Student: The target is ferredoxin from a Candidatus Aenigmatarchaeota archaeon: MSQNINEKYEHDRAARKTFKLRIIYNKKGCIAAGHCVLSDPYDFTLDEEFKADLKESKEGEGAQKGVFFKDIETTEPHLVMNAARTCTPKVIAVMDLETGKRIA

The starting nanobody, numbered sequentially along its chain, is: QVQLQESGGGLVQAGGSLRLSCAASGTISSKSLSGWYRQAPGKEREFVATIRRNGRSHYADSVKGRFTISRDNAKNTVYLQMNSLKPEDTAVYYCAVIEILEGSPSSTNPYWGQGTQVTVSS

Predicted starting complex, target first:
């Protein structure tokens, strides 16, 4: 299954363009987070209870407690996009900071 | 380095059963998560089941009650028993292992197998 946005990011990745992304991770919803680490080991690790952690992230406040935020610059956006698409329920979101759009 | 080899895939009629095996070579740390993932043509890879070395396991909702993950620590092998198979279970099944390497900070090493085809005919 392909989508226009996937094709764009695959094309631009092959051209080695740099992407500015925001990763939003809701740890409360994660029960089997191994696939996040398998898809994007650069941004995700497992804690001692085998739940995913977003490396070098900031936890939100108030209603966003348990939600973690990280801004990255990468030439390999497909890694975190794949982590977001394969992780269910909707625990990872990826925002393109230059377009303002959610891309995964 | 860890190498993973899946086996046990094949063609089976709906309602049938298969058992997949994932044999690991090399040394795996005592803190590891093993699992099965699958990818059907035109679809994204999806989580099927995971198991820790202590036997604690988790399942995707779509396979709960039909699939059982287990491990034999002495043989360094993880199994997926698949019962009541449906055509939508057709996919390449991948074994994966994630090691947690103790440190400050700790790190993780993911390993993937090459995959084994499971085809469920109606």
């Amino acid at each position: 299954m392909s989508q226009n946005i996937n094709e764009k990011y695959e094309h631009d990745r092959a051209a080695r363009k740099t992407f500015k992304l925001r990763i939003i991770y809701n740890k409360k919803g994660c029960i089997a987070a191994g696939h996040c680490v398998l898809s994007d080991p650069y941004d995700f690790t497992l804690d001692e209870e085998f739940k995913a952690d977003l490396k070098e992230s900031k936890e939100g406040e108030g209603a966003q407690k348990g939600v973690f935020f990280k801004d990255i610059e990468t030439t390999e956006p497909h890694l975190v996009m794949n982590a977001a698409r394969t992780c269910t329920p909707k625990v990872i979101a990826v925002m393109d900071l230059e377009t303002g759009k959610r891309i995964a | 380095q860890v190498q993973l080899q899946e086996s046990g895939g094949g063609l089976v009629q709906a309602g049938g059963s298969l058992r997949l095996s994932c044999a690991a070579s090399g040394t795996i740390s005592s803190k590891s998560l093993s699992g099965w993932y699958r990818q059907a043509p035109g679809k994204e890879r999806e989580f099927v089941a995971t198991i820790r070395r202590n036997g604690r396991s988790h399942y995707a909702d779509s396979v709960k009650g039909r699939f059982t993950i287990s491990r034999d620590n002495a043989k360094n092998t993880v199994y997926l028993q698949m019962n009541s198979l449906k055509p939508e279970d057709t996919a390449v099944y991948y074994c994966a292992v994630i090691e947690i390497l103790e440190g400050s900070p700790s790190s993780t090493n993911p390993y993937w197998g090459q995959g084994t085809q499971v085809t469920v005919s109606s």

Tutor: Every structure and outcome here is a computed prediction of the interface, and none is a laboratory measurement.

Student: What happens with K31N/I98V/S107A?

Tutor: It ranks worse than the starting design, which remains the incumbent. The binder's Lys31 in CDR1 forms a salt bridge with target Glu48, while its Ile98 in CDR3 nestles against target Gly34, Val37, Leu38 and Leu46. Its Ser107 only grazes the target. The variant cannot be placed reliably, but losing a charge pair and shortening a central hydrophobic side chain are both plausible costs.

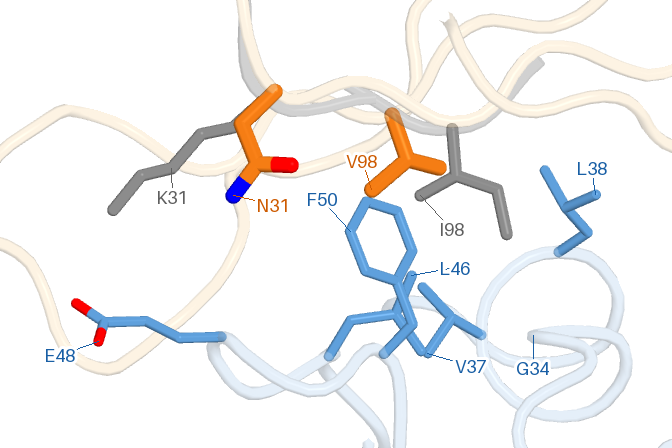
I98V and K31N near target Val37, Leu38, Leu46 and Glu48, with old side chains gray, new ones orange and target residues blue. The close-ups each come from a single predicted structure, whose polar contacts are dashed; the discussion ignores those that don't recur across predictions.

Student: And N109Y, in CDR3?

Tutor: It is predicted to be neutral, so the incumbent stays. Neither asparagine nor tyrosine keeps a contact with the target, so the added ring apparently has nothing to act on.

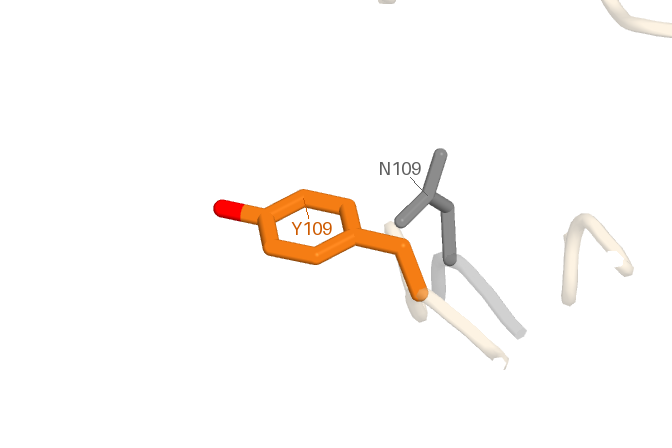
N109Y, with no target residue close enough to draw.

Student: How does R52M/R53S/I100V fare?

Tutor: Computed binding goes up, and this becomes the incumbent. In CDR2, Met52 lies against target Phe50 as arginine did, and Ser53 now brushes that ring. In CDR3, Val100 keeps isoleucine's contact with target Leu46 but gives up Phe50. An unfavorable approach between binder Glu102 and target Glu48 also disappears. That relief may help, as may an uncharged side chain beside an aromatic ring, but no substitution can be credited alone.

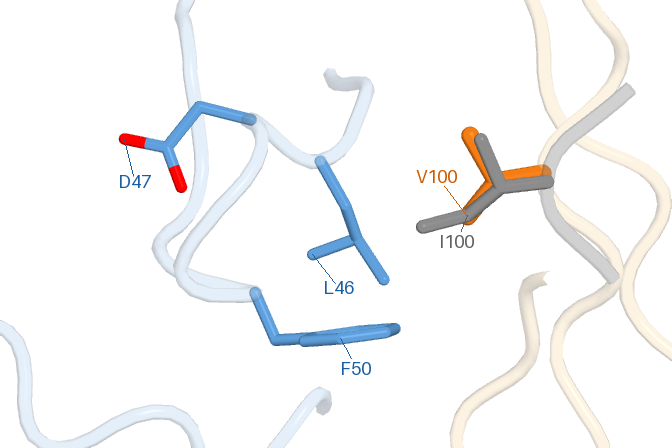
I100V beside target Leu46, Asp47 and Phe50.

Student: What about S53V/T108N/Y111D?

Tutor: This variant ranks far worse, with no dependable placement. In the incumbent, CDR3's Thr108 rests against target Val37 and Thr45, whereas binder Ser53 makes only a glancing contact and Tyr111 no lasting one. Asparagine lacks threonine's methyl group and may suit that spot less well, though the other substitutions could disturb the binder's own loops.

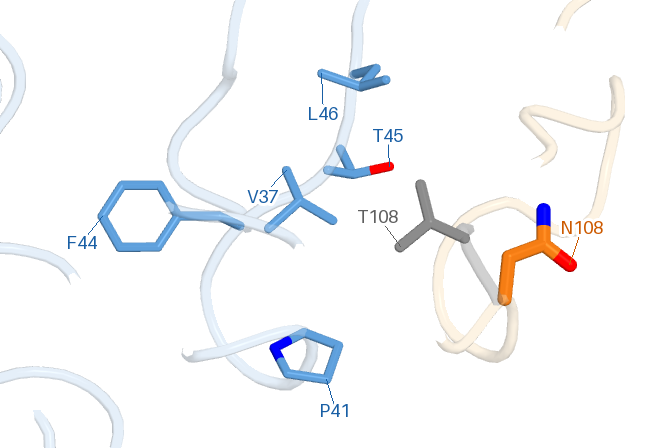
T108N near target Val37, Pro41, Thr45 and Leu46.

Student: Where does M52Y/S106N/P110W land?

Tutor: It is predicted to be strongly deleterious, and its position on the target is uncertain. The incumbent sets Met52 against target Phe50 and CDR3's Pro110 against target Pro41, while its Ser106 skims the surface. Bulky rings at both packing positions might crowd the interface, but that is only an inference.

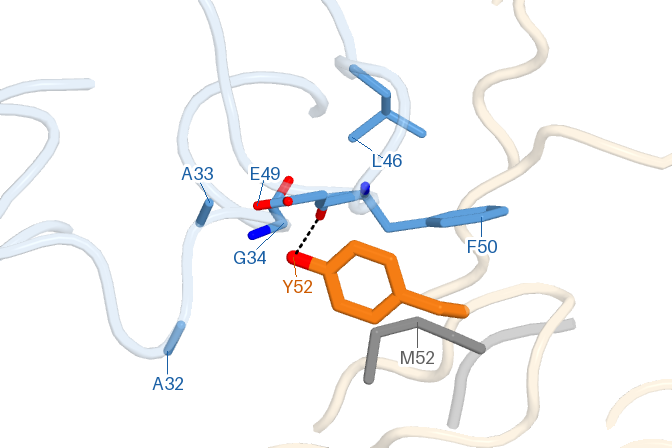
M52Y near target Ala32, Leu46 and Phe50.

Student: What does K31S/T50D/S106I do?

Tutor: Computed binding goes down sharply, again without a trustworthy pose. The incumbent's Lys31 contacts target Phe50. Its Thr50, in CDR2, hydrogen-bonds to the backbone of target Ala32 and sits against Ala33. Aspartate would put a charge against that small nonpolar loop, which makes it a suspect, although the other two changes may contribute.

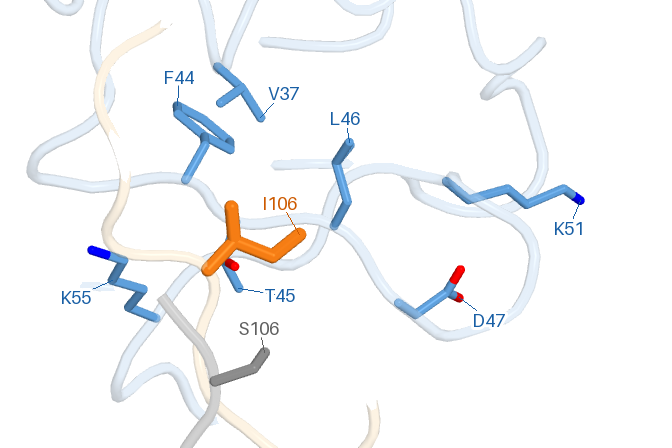
S106I laid onto the earlier design's pose, near target Thr45, Leu46 and Asp47.

Student: And S106R by itself?

Tutor: The ranking is essentially unchanged, and the incumbent stays. Where serine skims target Thr45 and Leu46, arginine hydrogen-bonds to the Leu46 backbone and forms a salt bridge with target Glu48. Exposed polar contacts compete with water and restrain a flexible side chain, which may explain why they bring no net gain.

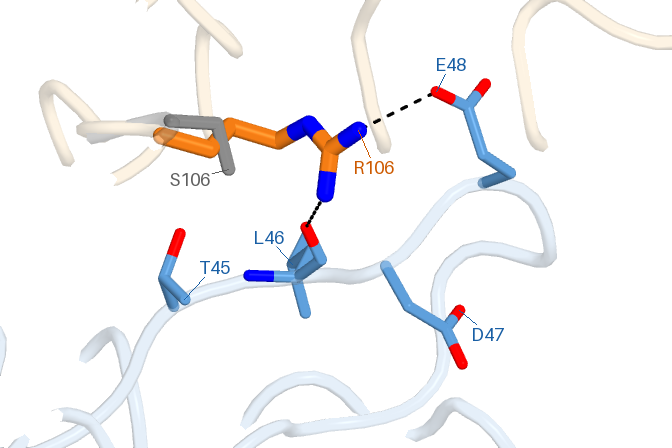
S106R beside target Thr45, Leu46, Asp47 and Glu48.

Student: What about P105S/S106R/P110Y, all in CDR3?

Tutor: That ranks better and becomes the incumbent. Binder position 105 stays clear of the target, while Arg106 makes a backbone hydrogen bond to target Thr45 and a salt bridge with target Asp53. Tyr110 keeps proline's contact with target Pro41 and also reaches Leu38, and framework Arg45 gains contact with target His35. Since S106R alone is neutral, wider hydrophobic coverage by tyrosine is an attractive explanation, but removing two prolines could also reshape the loop.

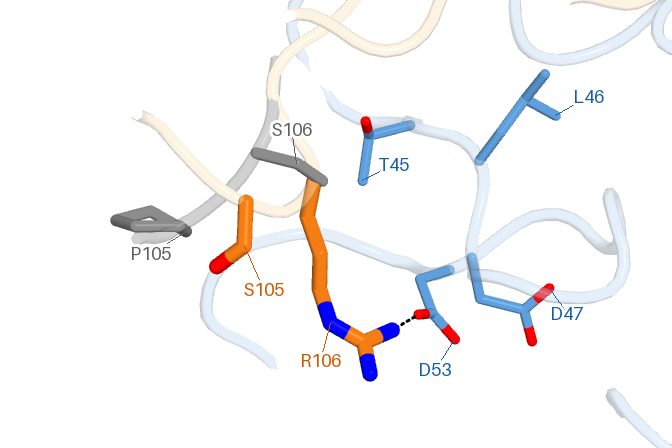
S106R and P105S near target Thr45, Leu46, Asp47 and Asp53.

Student: How does Y110K compare?

Tutor: It is predicted to be highly deleterious. Lysine still touches target Leu38 and hydrogen-bonds to its backbone, but loses Pro41. Farther away, binder Thr50 lets go of target Ala32 and Ala33, and binder Phe47 replaces Arg45 against target His35. This single substitution suggests that a flexible, charged chain is a poor replacement for a ring over this nonpolar patch.

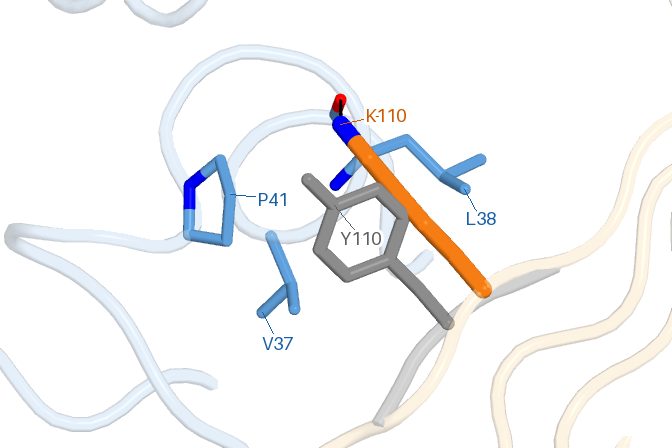
Y110K beside target Val37, Leu38 and Pro41.

Student: What comes of S32L/H58W/Y110L?

Tutor: Computed binding goes down a long way. CDR1's Leu32 grazes target Phe50 just as serine does, and Leu110 retains both of tyrosine's partners. In CDR2, Trp58 turns histidine's light touch into contact with target Ile31 and Ala32, including a hydrogen bond to the Ile31 backbone. Yet framework Tyr37 and Phe47 lose their hold on target Ala33, and framework Arg45 leaves target His35. The local gains may come at the expense of the framework's fit.

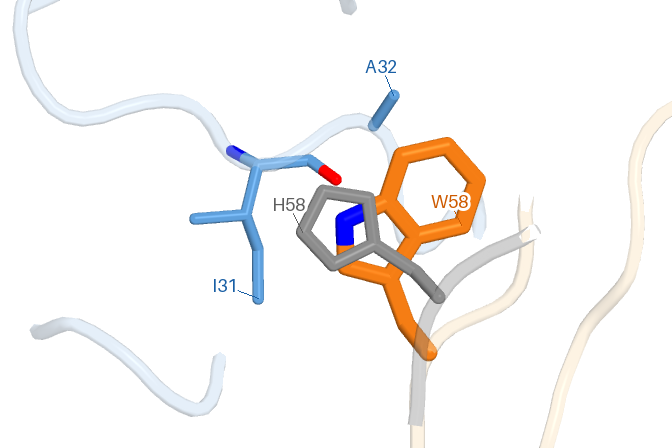
H58W beside target Ile31 and Ala32.

Student: And S107N/T108H/Y110S?

Tutor: It ranks worse than the incumbent. The binder's Asn107 loses serine's faint contact, while His108 keeps target Thr45, adds a hydrogen bond to it and reaches Val37. Ser110, however, only brushes target Leu38 and misses Pro41. Uncovering that patch probably outweighs whatever histidine adds.

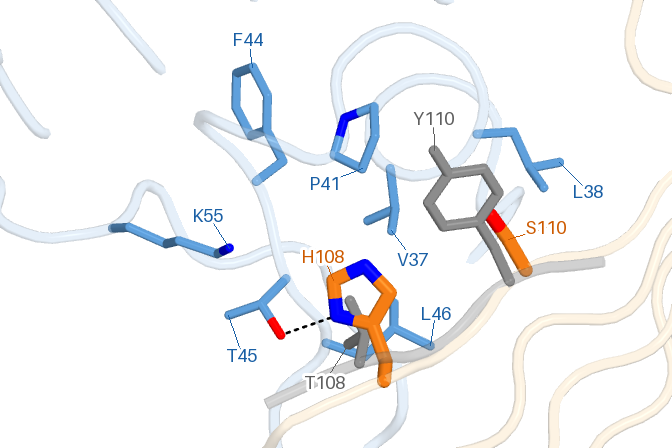
T108H and Y110S near target Val37, Leu38, Pro41 and Thr45.

Student: What is the prediction for L33V/R56S/H58R?

Tutor: The variant ranks much worse. In CDR1, the shorter Val33 keeps target Phe50 but no longer reaches Leu46. In CDR2, Ser56 loses arginine's hydrogen bond to the backbone of target Glu49. Arg58 bonds to the backbone of target Ile31 and contacts Ala32, but binder Thr50 loses its grip on target Ala32 and Ala33. As with tryptophan, a larger residue at 58 accompanies losses on this loop, though it is not isolated as the cause.

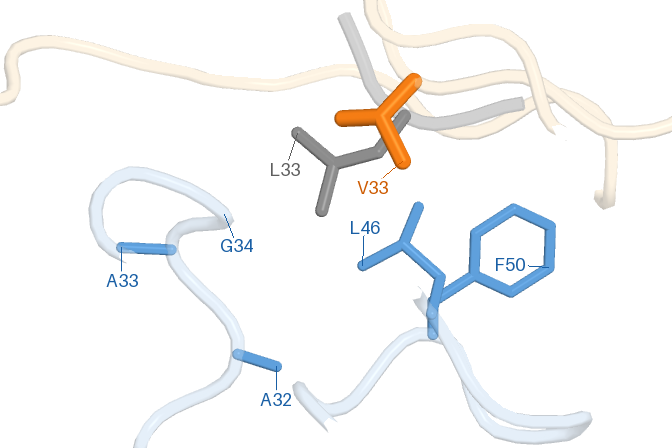
L33V near target Ala32, Leu46 and Phe50.

Student: How about L33V/T50N/M52F?

Tutor: Computed binding goes down steeply. The binder's Val33 reaches both target Leu46 and Phe50 here, and its Phe52 keeps methionine's contact with Phe50. The clearest change is at binder Asn50, which gives up threonine's hydrogen bond and packing at target Ala32 and Ala33 and merely grazes His35. Framework Tyr37 also loses its bond to the Ala33 backbone. Threonine's compact pairing of hydroxyl and methyl may be hard to replace.

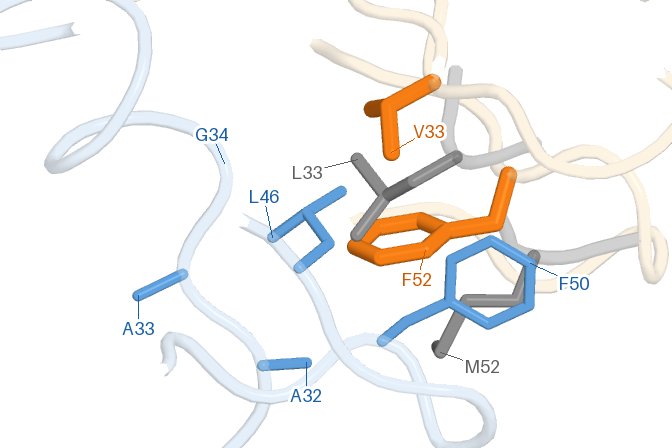
L33V and M52F near target Ala32, Ala33, Leu46 and Phe50.

Student: What happens with M52R/R56K/R106S?

Tutor: It is predicted to be deleterious. The binder's Arg52 still meets target Phe50, but Lys56 loses the bond to the backbone of target Glu49. Ser106 gives up the hydrogen bond to target Thr45 and the salt bridge with Asp53. Binder Asn54 also leaves target Phe50, and binder Arg45 leaves target His35. The cost may be spread over these losses.

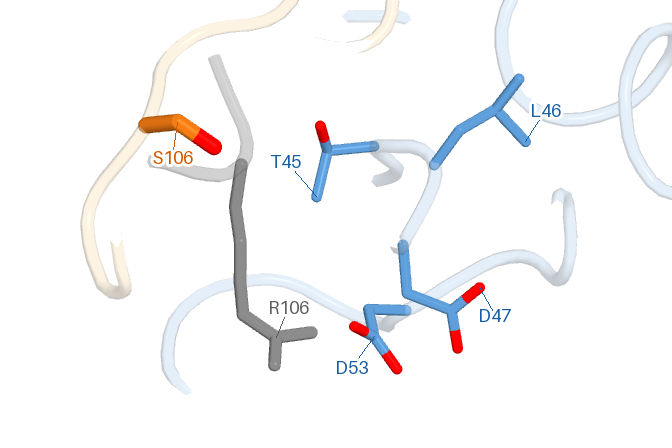
R106S near target Thr45, Leu46, Asp47 and Asp53.

Student: And L101Q, in CDR3?

Tutor: Computed binding goes up, making this the incumbent. Leucine has no lasting target contact, whereas Gln101 hydrogen-bonds to target Thr45 and pairs backbone to backbone with Leu46. Binder Val100 gains contact with target Glu48, and binder Thr108 now rests against target Pro41 and bonds to its backbone. This single substitution is responsible, probably because the polar amide helps settle CDR3 along the target's strand.

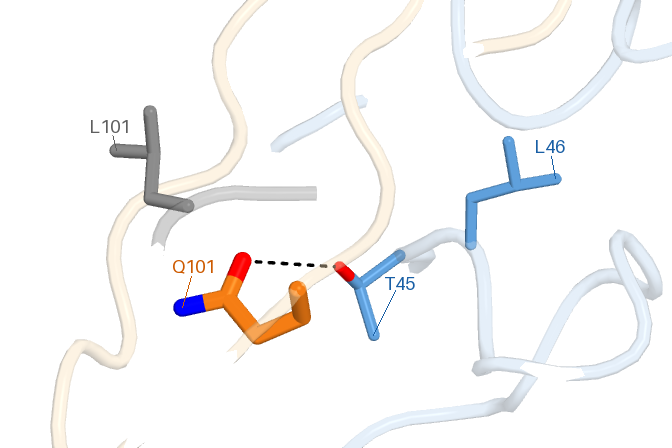
L101Q beside target Thr45 and Leu46, with the old binder laid onto the new pose.

Student: What does K31Y/L33R/I98F give?

Tutor: It ranks far worse, and no reliable arrangement emerges. Tyrosine cannot keep binder Lys31's salt bridge with target Glu48. Arginine brings a charge to where binder Leu33 meets target Ala32 and Leu46, and phenylalanine may overfill binder Ile98's place among target Gly34, Val37, Leu38 and Leu46. Any of these could be costly.

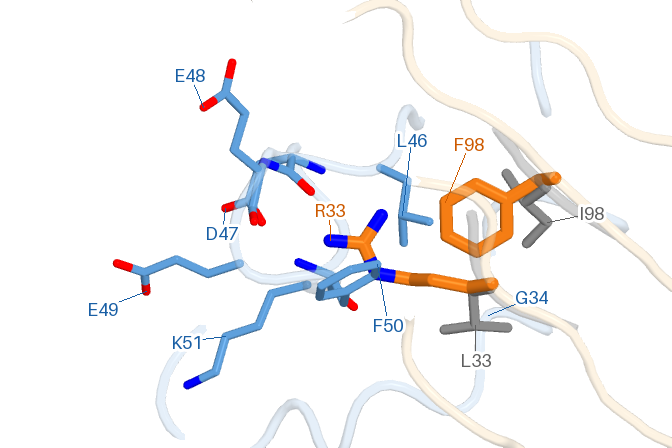
I98F and L33R laid onto the earlier design's pose, near target Gly34, Leu46 and Phe50.

Student: And S32P, in CDR1?

Tutor: The substitution is predicted to be strongly deleterious. Proline loses only serine's slight contact with target Phe50, yet the whole binder shifts. Framework Tyr37 and Phe47 lose target Ala33, framework Arg45 loses target His35, and binder Glu44 approaches the like-charged target Glu10. Proline restricts the backbone and lacks an amide hydrogen, so it may distort CDR1.

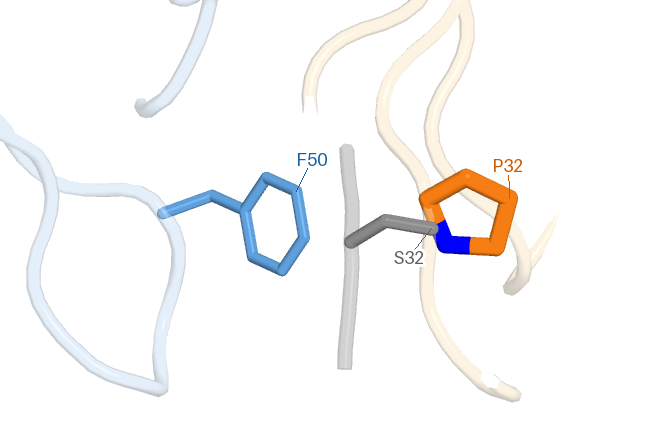
S32P near target Phe50.

Student: Which design is best overall?

Tutor: The incumbent carrying R52M/R53S/I100V/L101Q/P105S/S106R/P110Y. It ranks far better than the start, with moderate confidence in its predicted interface. Its sequence is: QVQLQESGGGLVQAGGSLRLSCAASGTISSKSLSGWYRQAPGKEREFVATIMSNGRSHYADSVKGRFTISRDNAKNTVYLQMNSLKPEDTAVYYCAVIEVQEGSSRSTNYYWGQGTQVTVSS

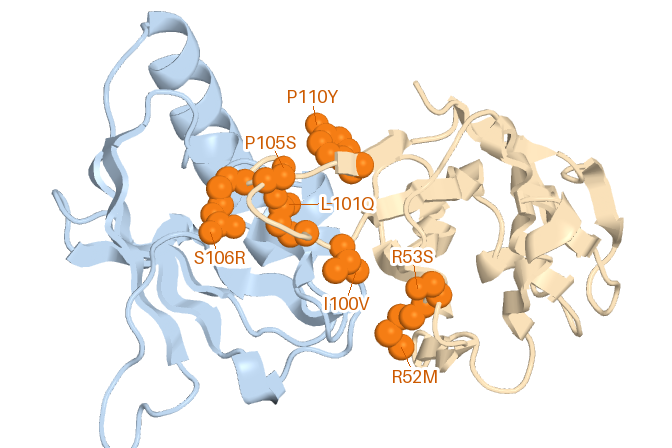
The final complex, with the target pale blue, the binder pale orange and side chains that differ from the start shown as orange spheres.

Student: What does this target want from a binder?

Tutor: The predictions favor nonpolar coverage of its helix at Val37 and Leu38, along with Pro41, Leu46 and Phe50. The binder supplies medium-sized side chains at Leu33, Met52, Ile98 and Val100, and aromatic rings at Tyr37, Tyr110 and Trp112. Many of these change only in combination or not at all, so their individual worth is uncertain.

Around that core, the predictions favor well-placed polar groups. Binder Gln101 has the clearest support, bonding to the target's strand at Thr45 and Leu46, with binder Thr108 making further hydrogen bonds nearby. Binder Thr50 and Tyr37 hold the backbone of target Ala32 and Ala33, and binder Arg45 meets target His35. Binder Lys31 and Glu44 pair with target Glu48 and Arg85, respectively.

The predictions argue against lysine at binder position 110 and proline at 32. More tentatively, they disfavor resizing Ile98, replacing Thr50 or enlarging His58 in the binder. Extra contacts are not favored for their own sake, especially when the hold on target Ala32, Ala33 and His35 loosens as they form.